User: My target is a response regulator receiver protein from Cyanophyceae, possibly just one domain of it.

Target sequence: MEFFLGGTKQTTDQRPLVLAVDDNEDNLDLLTYILEVLDCAVITAVNGEDTLALAITYQPDIILLDILLPDLHGIEVIHRLKQNALTSLIPIIAVTALARTQDRDQAILAGCNEYVTKPFNIQNLENLIRYYFVKSKKFFKDRSVTSYEVLVNQPIQQ

Starting minibinder: QYRLYRIRLSLPNPTPEDDAVAHRILAELKPQLEAAPSDEEFARILRATMEAAARIFAEMRRARQ

Here is the predicted structure of the unmutated complex.
């Protein structure tokens, strides 16, 4: 789902939607800035339960997930996303302060596509996001994935 | 002024039954969302519908196993 207020971006060929997940407001502000530079629409979550709900509800193209969340282990969030048919194909890039190889290996085993440790190089994260946006489109073609869509217009009350 | 929303549902390896259910879900959802009186009600309807869809497809796929 994508949201536009005014301007010229009201076509069916819309910006990628990214769900950015971190419990720290400053980290989310940085991620939001990076994603806006990449011309992505952004929704945010600060905990694991909201991540699961928003992923199902809004069907993002990519999830940027901090493993360190206040309510659920990030590994459990990855597992739940991958077990649900509506969210199982969404690429997950972990962006986290957990730097141990064991943590990375567990996240990859759970289904995470990339593991990025903080602090990260912004250009490198941008390149990963671009790569997975392209790869996500190719993955749909190769896996017999069908996207079903409707366009909804809602009047804005002023 | 209008808000334009693209509501998407994606399924791996859909059967004809999956296709029919997905189309019905979105066709019924569209007028409900367009009639929603507020952003809060819009979000509530969307969330409830998509969570129900996830359960429906999980059950349909389990029945085929």
């Amino acid at each position: 789902m994508e949201f536009f207020l005014g301007g010229t971006k009201q076509t069916t060929d819309q910006r990628p939607l990214v769900l950015a997940v971190d419990d720290n407001e400053d980290n989310l502000d940085l991620l939001t800035y990076i994603l806006e530079v990449l011309d992505c629409a952004v929704i945010t979550a600060v905990n694991g339960e909201d991540t699961l709900a928003l992923a199902i509800t809004y069907q993002p193209d990519i999830i940027l997930l901090d493993i360190l969340l206040p309510d659920l282990h990030g590994i459990e969030v990855i597992h739940r996303l991958k077990q649900n048919a509506l969210t199982s194909l969404i690429p997950i890039i972990a962006v986290t302060a957990l730097a141990r190889t064991q943590d990375r290996d567990q996240a990859i085993l759970a289904g995470c596509n990339e593991y990025v440790t903080k602090p990260f190089n912004i250009q490198n994260l941008e390149n990963l996001i671009r790569y997975y946006f392209v790869k996500s489109k190719k993955f749909f073609k190769d896996r017999s994935v069908t996207s079903y869509e409707v366009l909804v217009n809602q009047p804005i009350q002023q | 002024q209008y808000r334009l929303y693209r509501i998407r549902l994606s399924l791996p390896n859909p059967t004809p039954e999956d296709d029919a259910v997905a189309h019905r879900i979105l066709a019924e959802l569209k007028p409900q969302l367009e009639a929603a009186p507020s952003d809060e009600e819009f979000a509530r309807i969307l969330r409830a519908t998509m969570e129900a869809a996830a359960r429906i497809f999980a059950e349909m796929r389990r029945a085929r196993q």

Where does the binder sit?

Advisor: Mainly along the target strand from V145 to P155, which pairs with the binder's own strand through backbone hydrogen bonds. The binder's first helix covers target Y148, V150 and V152, while its second reaches target I56 to Q59 and A85. All structures and outcomes here are model predictions, so experiments might show something different.

User: What does L9I do in the binder's strand?

Advisor: The modelled interface improves, and this mutant becomes the running best. Both residues make a backbone hydrogen bond with target Y148. Leucine rests against target L86, whereas isoleucine leans on Y148, and binder F57 picks up L86. Isoleucine branches at its beta carbon, a shape that favors strands and may help here.

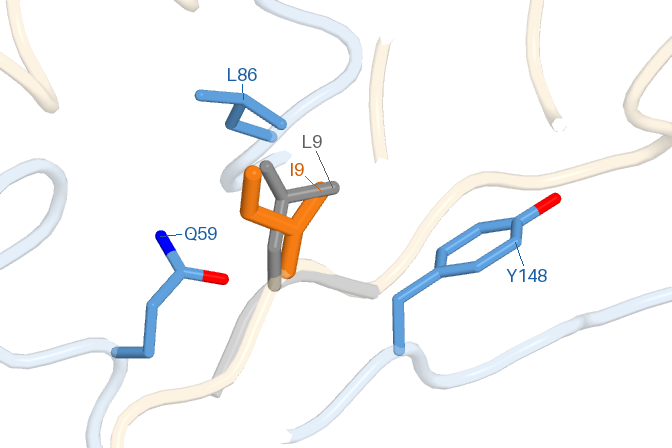
L9I, with the old side chain in gray, the new one in orange, and target Q59, L86 and Y148 in blue. Dashes in these pictures mark polar contacts in a single prediction; the text goes by what most predictions agree on, which may be fewer bonds.

User: And L46H, in the second helix?

Advisor: It ranks about the same, so leucine stays. Histidine sits against target T57 and Y58 as leucine does, and adds a hydrogen bond to the T57 backbone. Binder S10 also gains a backbone hydrogen bond to target Q59. These bonds may only repay the cost of taking polar groups out of water.

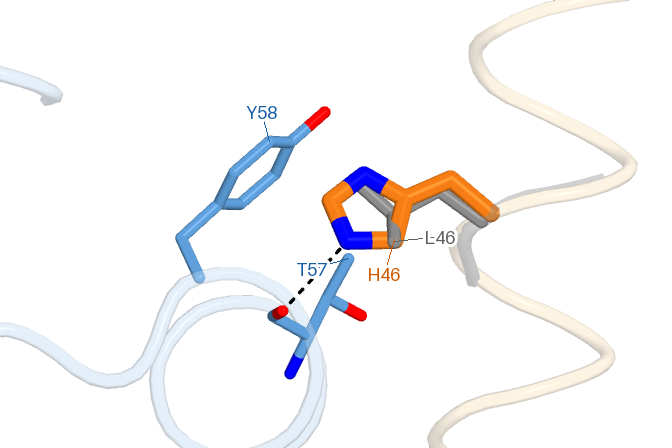
L46H beside target T57 and Y58.

User: How does R6Q fare in the strand?

Advisor: Computed binding goes down, and arginine is kept. Glutamine still touches target E149 and L151, but the salt bridge to E149 becomes a hydrogen bond and contact with target Q14 disappears. Binder P12 also leaves target L89. Losing the charge pair is a likely cause.

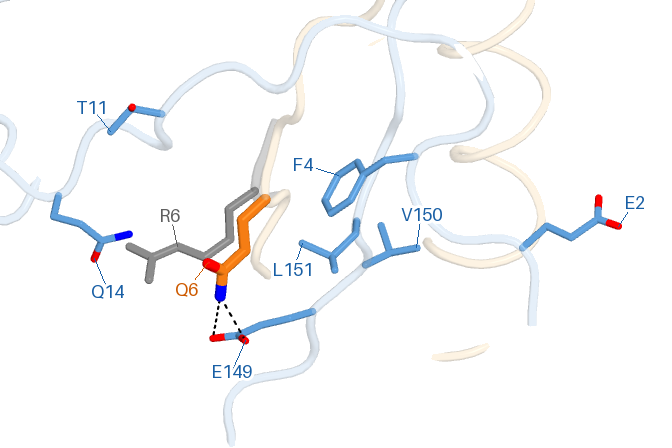
R6Q with target Q14, E149 and L151.

User: What about L26D, in the first helix?

Advisor: This mutant is expected to be a weaker binder than the running best. Leucine spans target Y148, E149 and V150, while aspartate reaches only Y148. Binder R3, R8 and L11 lose packing along the target strand too. A short, charged side chain probably makes a poor cover for this largely nonpolar patch.

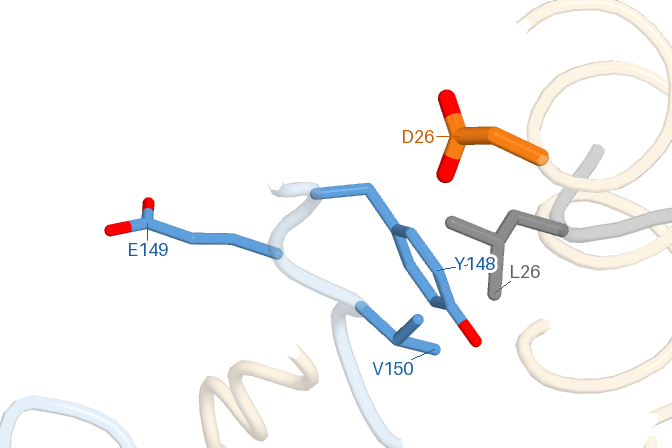
L26D facing target Y148, E149 and V150.

User: What happens with N13M, in the loop after the strand?

Advisor: Computed binding is essentially unchanged, and the substitution is not carried forward. Methionine retains the backbone hydrogen bond with target S144 and adds packing against it, apparently to little effect.

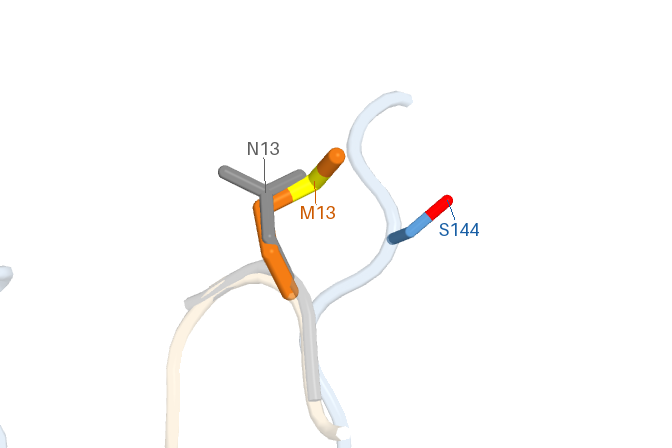
N13M next to target S144.

User: Suppose S10T in the strand comes with D19E in the first helix?

Advisor: The pair ranks better, and both join the running best. Threonine preserves serine's hydrogen bond to target S147 and also meets target F140, plausibly through its extra methyl group. Glutamate stays against target Y148 but lacks aspartate's hydrogen bond to it. Binder P14 gains contact with Y148 as binder I9 and L11 stop packing there, and binder N13 loses its backbone bond with target S144. Neither substitution can be credited alone.

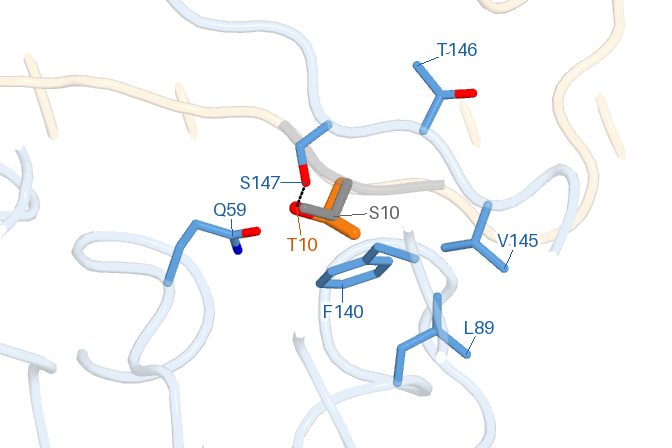
S10T with target F140 and S147.

User: What does L4Q do, early in the strand?

Advisor: Computed binding goes up, so glutamine is carried forward. Going into this substitution, leucine touches only target N153. Glutamine hydrogen-bonds to target N153 and T11, pairs its backbone with T11, and lies against T11 and target L151. Binder Y5 also gains target T8 and Q10, and binder R6 gains T11. The polar amide seems to help tie this target loop into the interface.

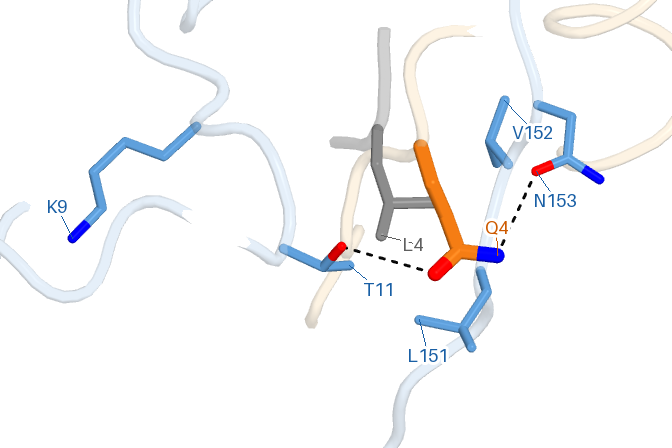
L4Q among target T11, L151 and N153.

User: And Y5F, next door?

Advisor: The modelled interface deteriorates. Phenylalanine holds on to target L5 and Q154 and the backbone bond with target V152. However, it loses tyrosine's hydrogen bond to Q154 and its contacts with target T8, K9 and Q10, and binder R3 and Q4 lose packing on that loop. The hydroxyl may position the ring between the target's strand and loop, and tyrosine stays.

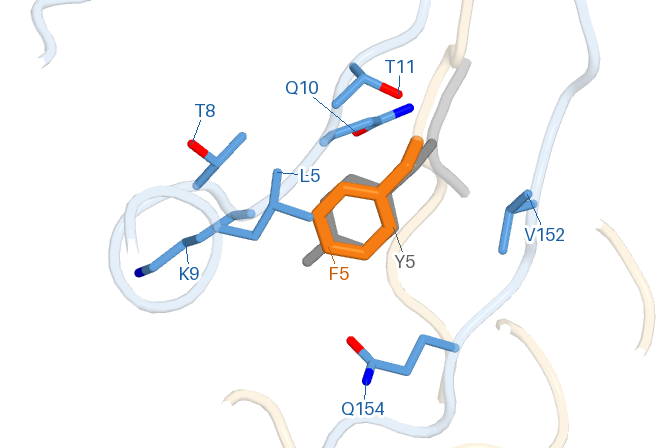
Y5F with target L5, T8, K9, Q10 and Q154.

User: How about E34R, in the first helix?

Advisor: It ranks worse than the running best. Glutamate lies against target V152 and N153 and hydrogen-bonds to the N153 backbone, whereas arginine only grazes that stretch. Binder F42 also loses target V152, and binder Y5 loses its hydrogen bond to target Q154. Arginine's side chain cannot accept a hydrogen bond as glutamate's does, which may explain the result.

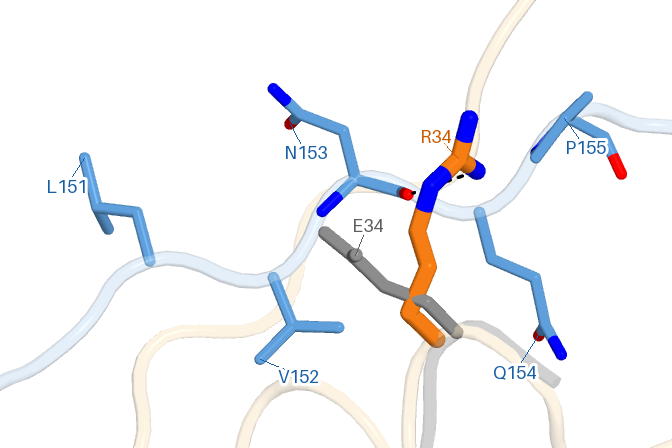
E34R near target V152, N153 and P155.

User: What comes of R6P in the strand plus A53F in the second helix?

Advisor: Computed binding goes down sharply, and neither is kept. Proline still touches target E149 but gives up the salt bridge and the contacts with target T11 and L151. Binder Q4 loses its backbone pairing with T11. Phenylalanine settles against target L86, which alanine hardly reaches. Proline is the natural suspect, since it suits strands poorly and, like glutamine, removes the charge, but the two effects are not separated.

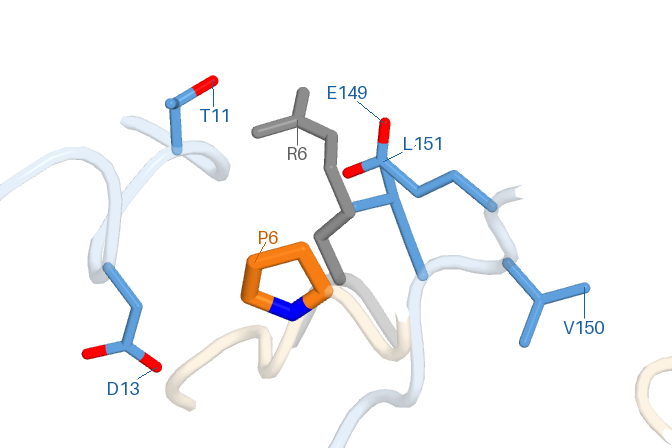
R6P with target T11, E149 and L151.

User: And R8K with L11Y, both in the strand?

Advisor: This mutant ranks far worse. In the running best, R8 forms a salt bridge with target E149, while L11 touches target A85 and pairs its backbone with target T146. The mutant cannot be placed reliably on the target, so there are no new contacts to explain the drop or single out either substitution.

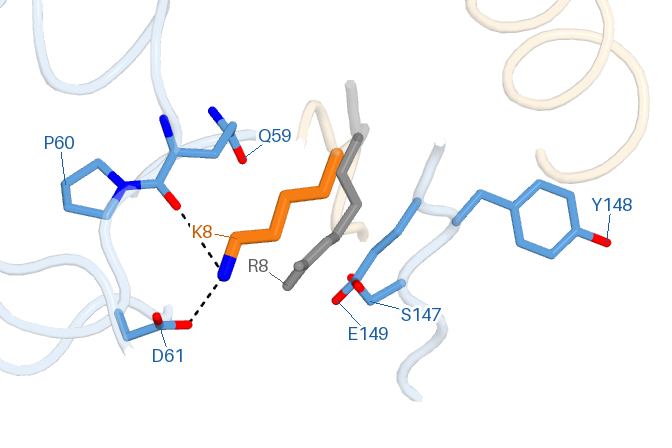
R8K with target Q59, D61, S147 and E149.

User: What about Y5E in the strand together with F57L in the second helix?

Advisor: The result is expected to be a much weaker binder. Glutamate keeps only the backbone bond with target V152, shedding tyrosine's contacts with target L5, T8, K9, Q10 and Q154. Leucine merely brushes target L86, where phenylalanine rests. Binder R8 gains contact with target Q59, but binder R3 and R6 let go of target Q10 and T11. Losing either aromatic ring could contribute.

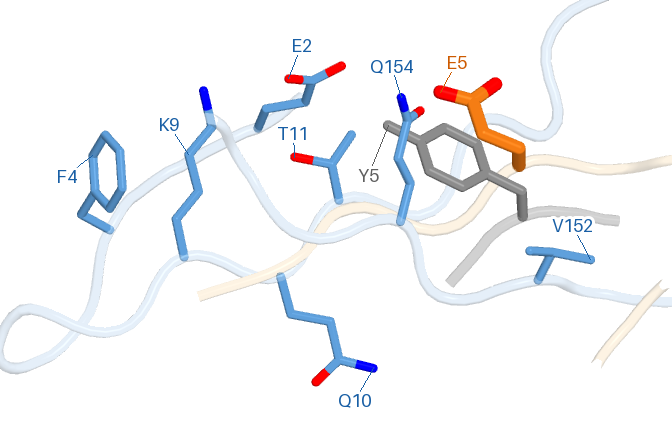
Y5E with target K9, Q10, V152 and Q154.

User: How does A22Y fare in the first helix?

Advisor: The modelled interface deteriorates greatly. Both residues touch target Y148, so the local contact does not explain it. Farther off, binder R3 loses target Q10, and binder Q4 loses its packing and backbone pairing with target T11. Perhaps the large ring shifts the binder by crowding a space that fits alanine.

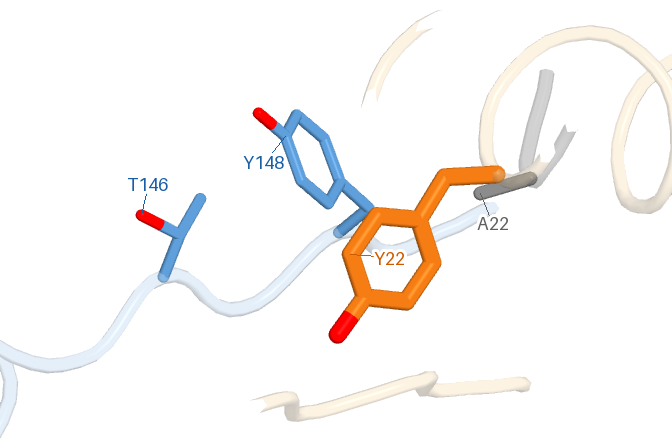
A22Y beside target T146 and Y148.

User: And L26Y, a turn along that helix?

Advisor: It ranks far worse than the running best. Tyrosine covers target Y148, E149 and V150 like leucine, even adding a hydrogen bond to the Y148 backbone. Yet binder R3, Q4 and Y5 each lose some contact with the target's T8 to T11 loop. Taken with L26D, this suggests that the position needs both nonpolar character and moderate size.

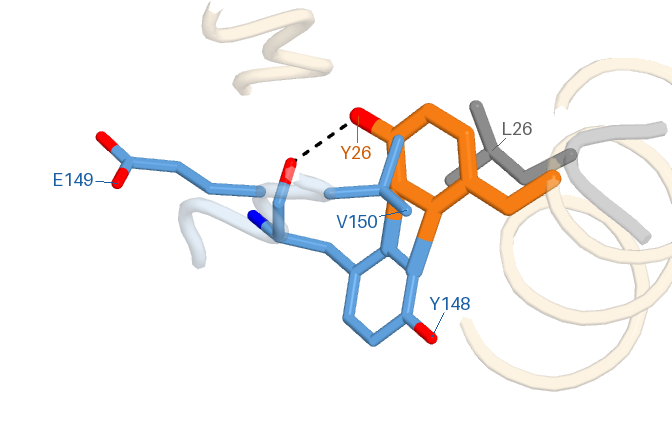
L26Y facing target Y148, E149 and V150.

User: What does E19M do in the same helix?

Advisor: Computed binding goes down, so glutamate remains. It rests on target Y148, whereas methionine finds no consistent partner. Binder Y5 also loses target T8, K9 and Q10. Both acidic residues seen here reach Y148, hinting that a carboxylate suits the spot.

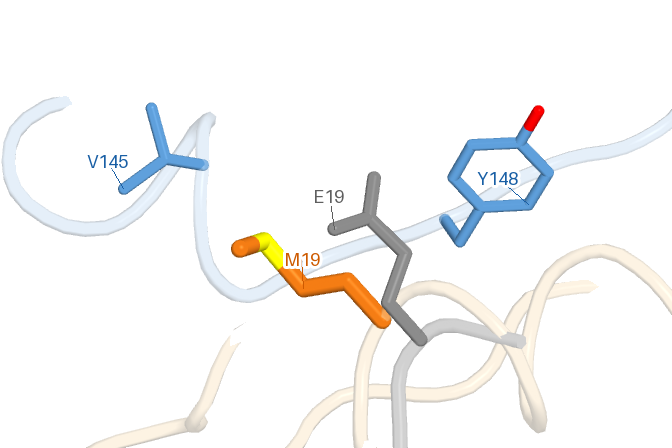
E19M near target V145 and Y148.

User: And R3V, in the strand?

Advisor: This mutant is expected to be a weaker binder. Valine maintains the backbone bond with target Q154 and the contact with target I156, but misses target Q10. Although binder Y2 gains target T8, binder Q4 loses its backbone pairing with target T11, and binder Y5 loses target T8 and K9. Arginine's reach may help hold that loop.

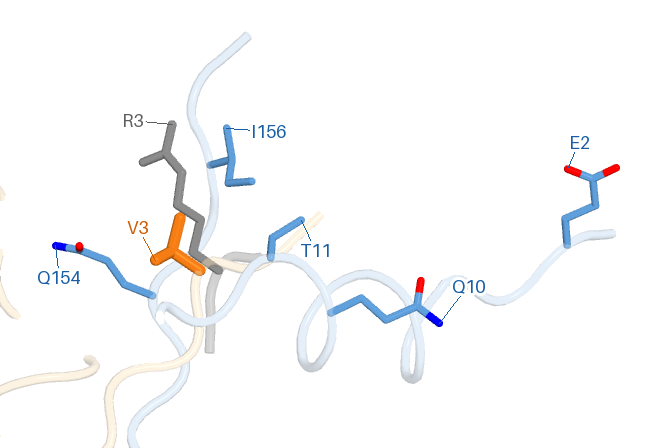
R3V with target Q10, Q154 and I156.

User: Which design is best overall?

Advisor: The one carrying L9I, S10T, D19E and L4Q. It ranks far better than the start, and its interface is predicted with confidence.

Final sequence: QYRQYRIRITLPNPTPEDEAVAHRILAELKPQLEAAPSDEEFARILRATMEAAARIFAEMRRARQ

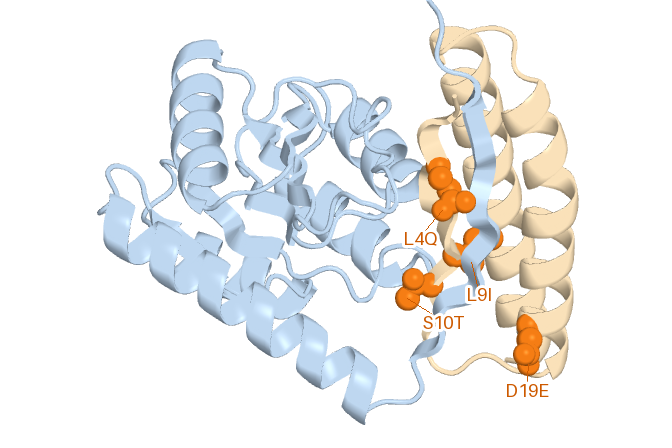
The whole final complex, with the target in pale blue, the binder in pale orange, and side chains that differ from the start as orange spheres.

User: So what does this target want from a binder?

Advisor: The predictions favor a binder strand that pairs along target S144 to I156 while engaging the target's T8 to T11 loop. On that strand, they prefer long R3, hydrogen-bonding Q4, Y5 with its hydroxyl, positive R6 opposite target E149, and beta-branched I9. Binder T10 and E19 are supported as a pair.

In the binder's first helix, they favor small A22 against target Y148, medium-sized nonpolar L26 over target Y148 to V150, and acidic residues at 19 and 34. Binder R8, L11 and F57 look worth keeping, though each changes only alongside another substitution.

They disfavor tyrosine's bulk at binder positions 22 and 26, aspartate at 26, charge reversal at 34, and probably proline in the middle of the strand. An added contact alone does not ensure better predicted binding, especially when the hold on the target loop loosens with it.